Reading a nanobody interface on an Rrf2 regulator

The target is a bacterial transcriptional regulator of the Rrf2 family, possibly one domain of it. The site is a patch of helices and loops where hydrophobic and polar side chains mingle.

Target sequence: MPVIFSRAGEYAIRGLIEMARHPEQKNWKIQDLAERTNAPAPYLAKTFQTLVRSQMLNSIKGRGGGFSFAVPSKNISLMDIVNIIDVPRLSRSCALGCPECDNSNECPIHEKWGPIRDMIIHTLSKPLDEFTH

Starting nanobody: QVQLQESGGGLVQAGGSLRLSCAASGNPFILPNAGWYRQAPGKEREFVAAIYYNGNTDYADSVKGRFTISRDNAKNTVYLQMNSLKPEDTAVYYCASLFSGYWGQGTQVTVSS

Predicted starting complex, target first:
């Protein structure tokens, strides 16, 4: 399978899934999440600040601070995360880099790629909580 | 390139009702996750209500049972029905496209005693 997410998108998804697995813990320190997800703490912190600006997370200030979901995780899809962190390359892009991958663009692999992309998009449209097992 | 325009604000007596609208424009634009926020003078902006891509809704405790968020995808419009208004509801109300960072300009709601 080709790499679907940027490194930032991958770390965001892993961090948010880990948070969703533990609904009993609302506030998460970046160092703890970084250890659990095997992600560089400064990179995860920067990525999570982007999610705060988008209103997906709250940031709690101070030394004992951290991050929490601003909305219930059952109402967040993987696609929502990707749309914040990454330009959505899968929705209309062809694997060959054509500007649009739909029936009007005559992409040479469209017949094979279109259904695969649609399956990927379908999976990404699932709620975050479906991936907590 | 995406624009959100609120309407429906105004002056209303306590106990009254207002319906706010948020029309989204841009080519093409769907408002899959939308929210209403409000900001009273001298206070931080606070969450009011949200409607998500899956149709679920969420409300601040202070407005539950009085406010209802809804969406008309055909009109690309989100609504906030505000009933049983209180003076504490006085604020500028903002529509937001959740997670994508687009905000409207705001509409003033003033609830008199």
């Amino acid at each position: 399978m080709p790499v679907i997410f940027s490194r930032a998108g991958e770390y965001a998804i892993r961090g948010l899934i880990e948070m969703a697995r533990h609904p009993e813990q609302k506030n998460w320190k970046i160092q703890d999440l970084a250890e659990r997800t095997n992600a560089p703490a400064p990179y995860l912190a920067k990525t999570f600040q982007t999610l705060v600006r988008s209103q997906m997370l709250n940031s709690i200030k101070g030394r004992g601070g951290g991050f929490s979901f601003a909305v219930p995780s059952k109402n967040i899809s993987l696609m929502d995360i990707v749309n914040i962190i990454d330009v959505p390359r899968l929705s209309r892009s062809c694997a060959l880099g054509c500007p649009e991958c739909d029936n009007s663009n005559e992409c040479p692999i469209h017949e094979k790629w279109g259904p695969i992309r649609d399956m990927i998009i379908h999976t990404l449209s699932k709620p975050l909580d479906e991936f907590t097992h | 390139q995406v624009q959100l325009q609120e309407s429906g604000g105004g002056l209303v007596q306590a106990g009254g009702s207002l319906r706010l609208s948020c029309a989204a424009s841009g080519n093409p634009f769907i408002l899959p996750n939308a929210g209403w926020y409000r900001q009273a003078p001298g206070k931080e902006r606070e969450f009011v209500a949200a409607i998500y891509y899956n149709g679920n809704t969420d409300y601040a405790d202070s407005v539950k049972g009085r406010f209802t968020i809804s969406r008309d995808n055909a009109k690309n419009t989100v609504y906030l029905q505000m009933n049983s208004l209180k003076p504490e509801d006085t604020a500028v109300y903002y529509c937001a496209s959740l997670f994508s960072g687009y905000w409207g300009q705001g509409t003033q709601v003033t609830v008199s005693s």

All structures and binding outcomes here come from computation, not measurement. Numbering runs sequentially along each chain, with no antibody scheme. Every swap is in the binder, and each design is compared with the parent sequence, meaning the best so far.

1. In the binder's CDR1, Asn33 hydrogen-bonds to target Asp80, while Gly101 in CDR3 has no lasting contact. Suppose N33S and G101E are present. Is this predicted to be a poorer binder? Result: No, a better one, and it becomes the parent sequence. Ser33 keeps the hydrogen bond and Glu101 finds no steady partner. Binder Phe29 gains contacts with target Met79 and Ile121 and a backbone hydrogen bond to Asn83, while binder Asn56 and Phe99 lose some packing. The shorter serine may let CDR1 settle closer, but neither swap is tested alone.

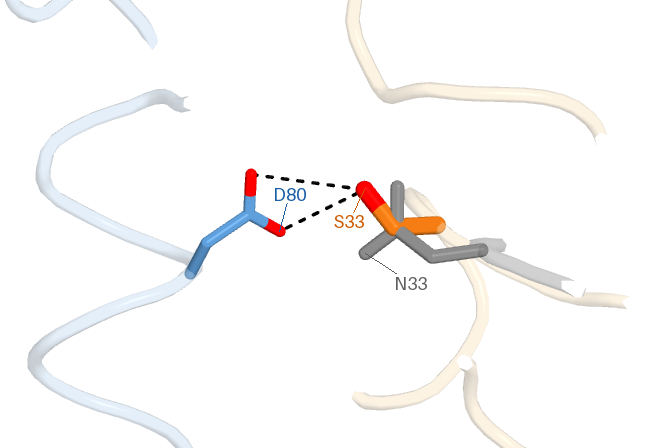
N33S beside target Asp80, with the old side chain gray, the new one orange and target residues blue. Here and below, any dashes link polar atoms that lie close in one sampled model; the text goes by what most predictions agree on, which may be fewer bonds.

2. Binder Asn54, in CDR2, hydrogen-bonds to target Asn75 and the Lys74 backbone. Plainly, is N54Q predicted to help or harm binding? Result: Neither, really, so the parent sequence stays. Gln54 keeps the backbone bond and trades the other for contact with target Pro127. Binder Tyr53 exchanges target Lys74, Asn75 and Ile76 for Met79 and Ser125. Gains and losses seem to cancel.

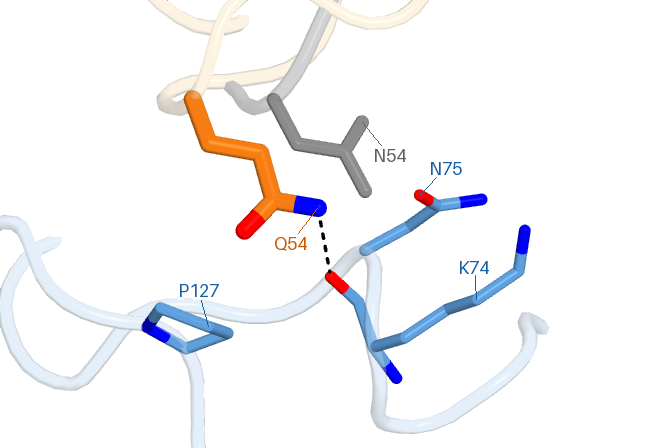
N54Q with target Lys74, Asn75 and Pro127.

3. In the binder, Ile30 grazes target Asn83, Ser33 bonds to Asp80, Ala34 has no regular partner, and Tyr52 rests against Asn75. Is predicted binding worse or better with I30V, S33N, A34P and Y52T? Result: Far worse, and the swaps are dropped. No reliable placement emerges. Proline may distort the end of CDR1, or threonine may be too small to replace a ring, but the causes cannot be separated.

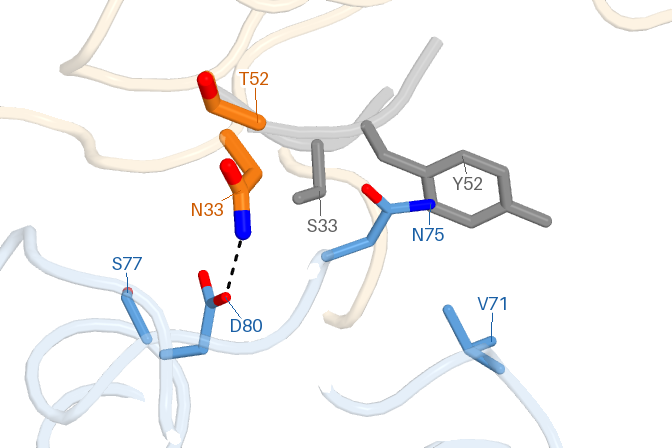
S33N and Y52T with target Val71, Asn75, Ser77 and Asp80.

4. Binder Ser100, in CDR3, only brushes target Ser54. Suppose S100D is present. Is weaker binding expected? Result: Yes, and the parent sequence stands. The model cannot place this design confidently. Repulsion between the new carboxylate and nearby target Asp80 is one possible cause.

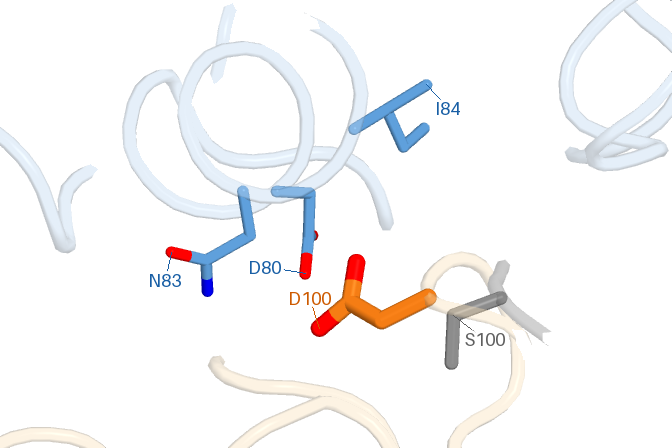
S100D with target Asp80, Asn83 and Ile84.

5. Binder Tyr52, in CDR2, lies against target Asn75. Does Y52F help or harm modelled binding? Result: Neither, and tyrosine stays for now. Phe52 makes the same contact, suggesting that the hydroxyl adds little.

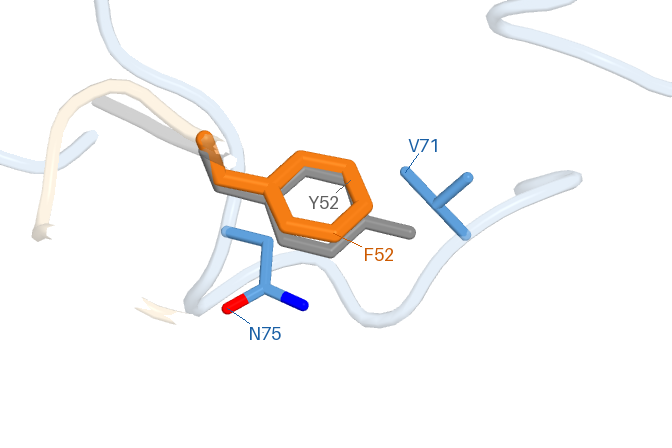
Y52F with target Val71 and Asn75.

6. Binder Asn27 skims target Asn83, Val87 and Ser91. Binder Phe29 meets Met79, Ile121 and Asn83, and Ser33 bonds to Asp80. Binder Tyr53 bonds to the target's Lys74 backbone and covers Asn75, Ile76, Ser77 and Pro127. Is computed binding worse or better with N27F, F29Q, S33K and Y53H? Result: Far worse, so none is kept. The binding mode is uncertain. Two rings give way to more polar groups and a small donor becomes long, and any of these changes could be costly.

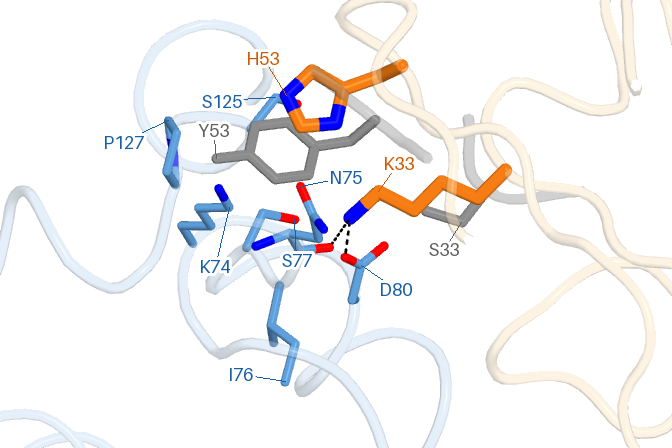
Y53H and S33K with target Lys74 to Ser77, Asp80, Ser125 and Pro127.

7. Binder Phe29 touches target Met79, Ile121 and Asn83, while Phe99 in CDR3 nestles among Met56, Val71, Asp80 and Ile84. Suppose F29Y and F99M are present. Is the binder predicted to be poorer? Result: Yes, much poorer, and it is set aside without a trustworthy model of the complex. Flexible methionine may fill the pocket less well than a flat ring, though the added hydroxyl at 29 could also matter.

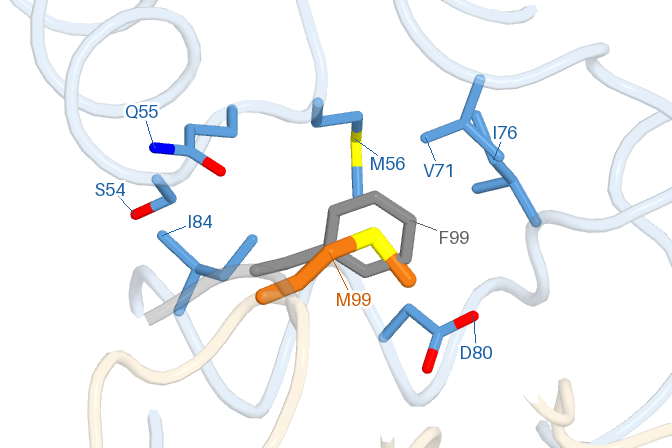
F99M with target Met56, Val71, Asp80 and Ile84.

8. Binder Ser33 bonds to target Asp80, Tyr53 spans Lys74 to Ser77 and Pro127, Leu98 grazes Ser54, and Phe99 fills the pocket by Met56. Are S33R, Y53M, L98M and F99W expected to help or harm binding? Result: They harm it greatly in the prediction and are discarded. No convincing arrangement is found. Arginine could pair with aspartate in principle, but both it and tryptophan may be too bulky here.

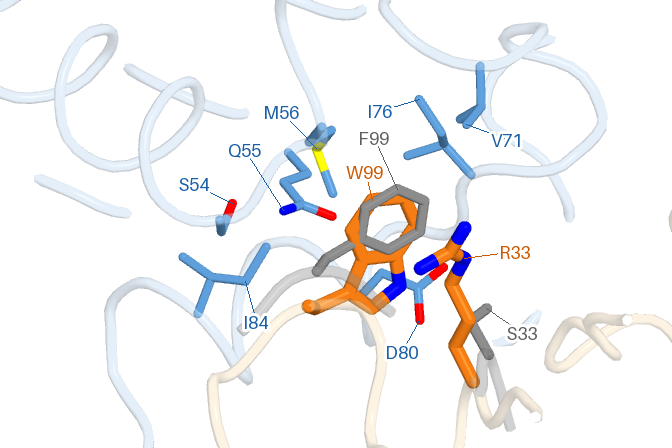
F99W and S33R with target Met56, Val71, Asp80 and Ile84.

9. Binder Asn27 and Pro28 lightly touch target Ser91, with Asn27 also near Asn83 and Val87. Binder Tyr52 and Tyr53 cover the stretch around target Asn75. Is predicted binding worse or better with N27E, P28H, Y52H and Y53V? Result: Far worse, leaving the parent sequence unchanged. With no dependable structure, contacts cannot explain the loss, although replacing both tyrosines removes considerable packing surface.

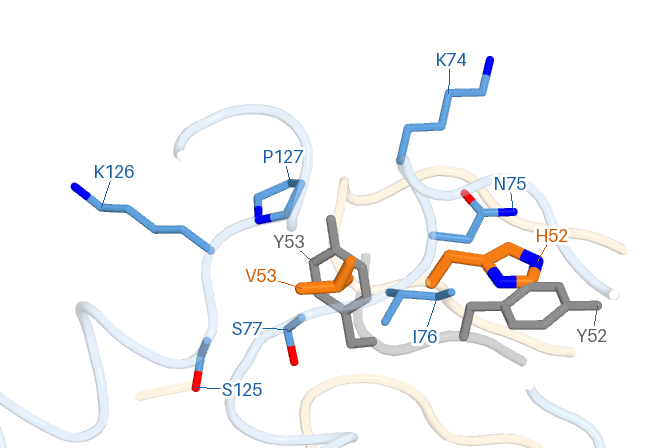
Y53V and Y52H with target Lys74 to Ser77 and Ser125 to Pro127.

10. Binder Asn54 still hydrogen-bonds to target Asn75 and the Lys74 backbone. Suppose N54V is present. Is a poorer binder predicted? Result: No, a better one, which becomes the parent sequence. Val54 gives up both bonds and fits against target Asn75, Ser77 and Pro127. Binder Tyr52 gains target Val71, and Tyr53 moves toward Met79 and Ser125. Tyr53 also makes that move with Gln54, without benefit, so valine's compact nonpolar fit is the likelier explanation.

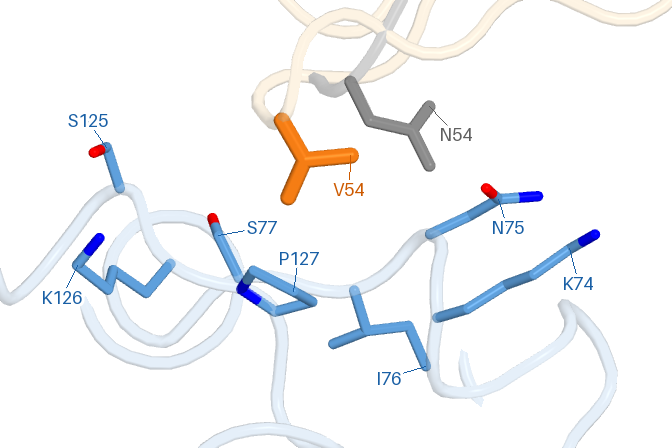
N54V with target Lys74, Asn75, Ser77 and Pro127.

11. Binder Tyr53 now contacts target Ser77, Met79 and Ser125. Does Y53I help or harm predicted binding? Result: It helps, and is carried forward. Ile53 has the same partners, so contacts alone do not explain the gain. A branched hydrocarbon may simply fit better beside the methionine. The earlier valine and methionine at this position come with other swaps and a different neighbor at 54, so they are not fair comparisons.

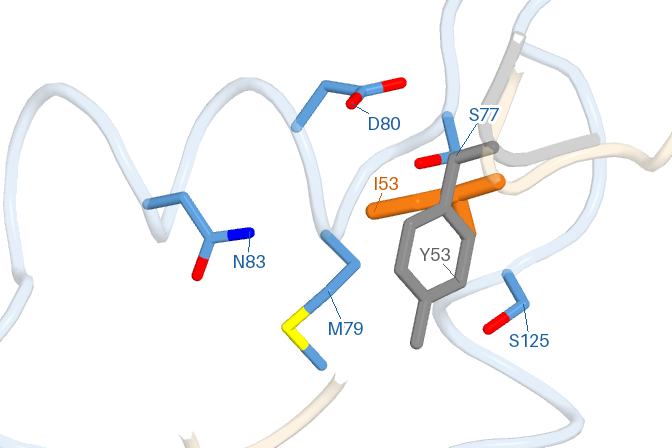
Y53I with target Ser77, Met79 and Ser125.

12. Binder Pro32, in CDR1, makes only glancing contact with target Asn83. Is modelled binding worse or better with P32L? Result: Worse, so proline stays. Leu32 finds no consistent partner, binder Phe29 loses target Leu90 and Arg117, and binder Ile30 loses Met79. Proline's rigidity may support this particular arrangement of the loop.

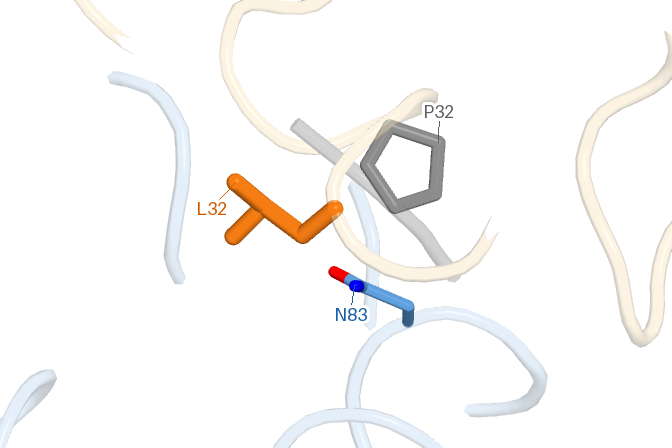
P32L beside target Asn83.

13. Binder Ile30 leans on target Met79, Pro32 grazes Asn83, Tyr52 contacts Val71 and Asn75, and Leu98 brushes Ser54 and Gln55. Suppose I30Y, P32L, Y52F and L98I are present. Is weaker binding expected? Result: No, stronger, and all four enter the parent sequence. The binder shifts, and Tyr30 reaches target Ile121. Binder Leu31 takes up Met79 and a backbone bond to Asn83, Phe29 leaves Met79, Leu90 and Ser91, and Phe99 gains Gln55. Positions 32, 52 and 98 keep their partners. No single swap earns the credit, but the rearranged CDR1 apparently accommodates a leucine that is unfavorable alone.

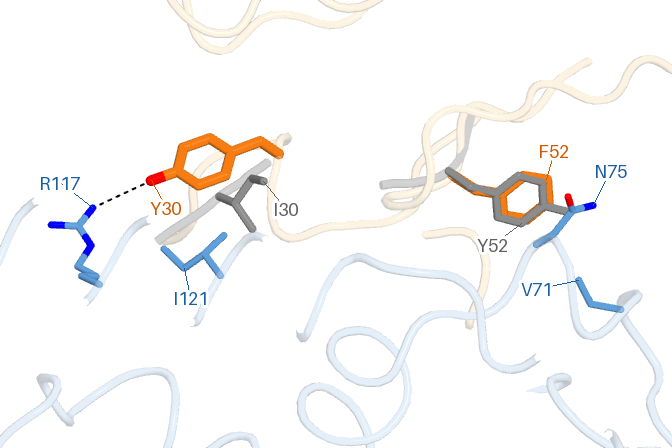
I30Y and Y52F with target Val71, Asn75, Arg117 and Ile121, the old binder laid onto the new pose.

14. Binder Phe99 sits among target Gln55, Met56, Val71, Asp80 and Ile84, while Ser100 has no stable contact. Are F99N and S100A predicted to help or harm binding? Result: They harm it severely and are rejected. The complex cannot be modelled with confidence. A small polar amide in a largely hydrophobic pocket is the likelier problem, though it is not isolated.

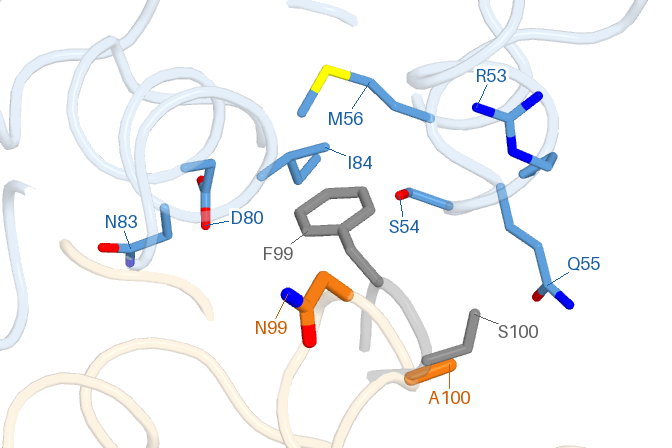
F99N and S100A laid onto the earlier design's pose, with target Ser54, Gln55, Met56, Asp80 and Ile84.

15. Binder Phe99 occupies that same pocket. Is computed binding worse or better with F99L? Result: Worse, so phenylalanine remains. Leu99 keeps target Met56 and Asp80 but loses Gln55, Val71 and Ile84. Being hydrophobic seems insufficient without the ring's reach and shape.

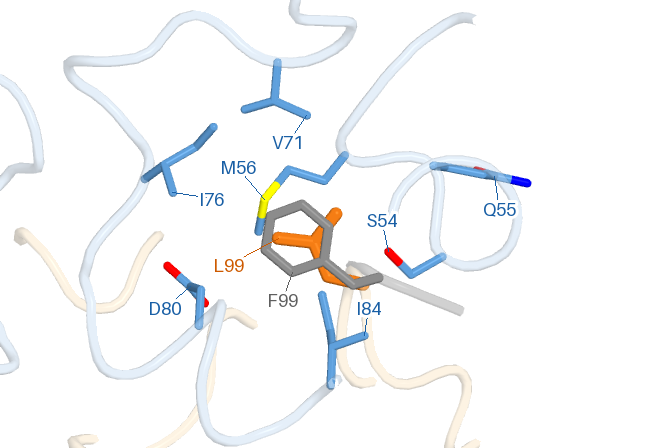
F99L with target Gln55, Met56, Val71, Asp80 and Ile84.

16. Binder Phe52 lies against target Val71 and Asn75. Suppose F52R is present. Is the binder predicted to be poorer? Result: Yes, far poorer, and the swap is dropped. Arg52 retains only Asn75 and the binder shifts. Binder Phe29 gains target Arg117, but binder Asn56 loses its hydrogen bonds to Asn75 and the Lys74 backbone. A flexible, charged chain probably suits valine poorly and braces CDR2 less well than either tyrosine or phenylalanine.

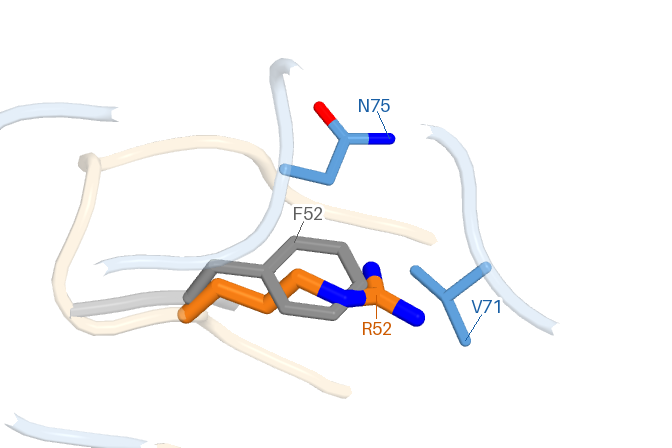
F52R with target Val71 and Asn75.

Design 13 is the best overall, with a confidently modelled interface and far better predicted binding than the start. It carries I30Y, P32L, N33S, Y52F, Y53I, N54V, L98I and G101E.

Final sequence: QVQLQESGGGLVQAGGSLRLSCAASGNPFYLLSAGWYRQAPGKEREFVAAIFIVGNTDYADSVKGRFTISRDNAKNTVYLQMNSLKPEDTAVYYCASIFSEYWGQGTQVTVSS

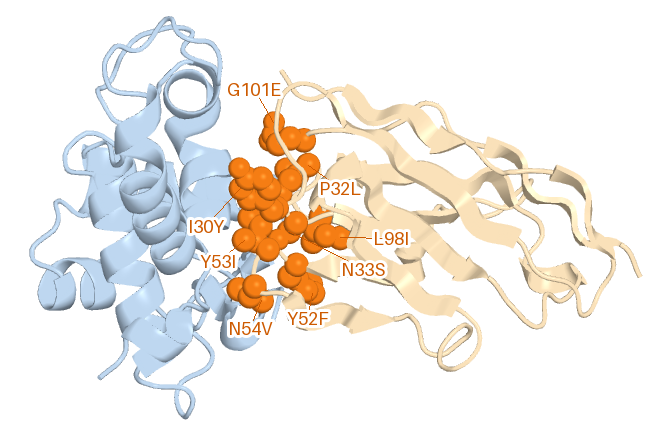
The whole final complex, with the target pale blue, the binder pale orange and side chains that differ from the start as orange spheres.

For this target, the predictions favor phenylalanine at binder position 99, filling the pocket around target Met56, Val71 and Ile84. In CDR2 they favor a tyrosine or phenylalanine ring at 52 and branched nonpolar side chains at 53 and 54, near target Met79 and Pro127, with binder Asn56 bonding to target Asn75 and the Lys74 backbone. In CDR1, the best model has a small hydrogen-bond donor at 33 facing target Asp80, and binder Tyr30 and Leu31 covering target Ile121 and Met79. The predictions argue against arginine at 52, aspartate at 100, leucine at 99, and leucine at 32 on its own. Long basic side chains at 33 and other replacements at 99 also look unfavorable, though they appear only alongside other swaps.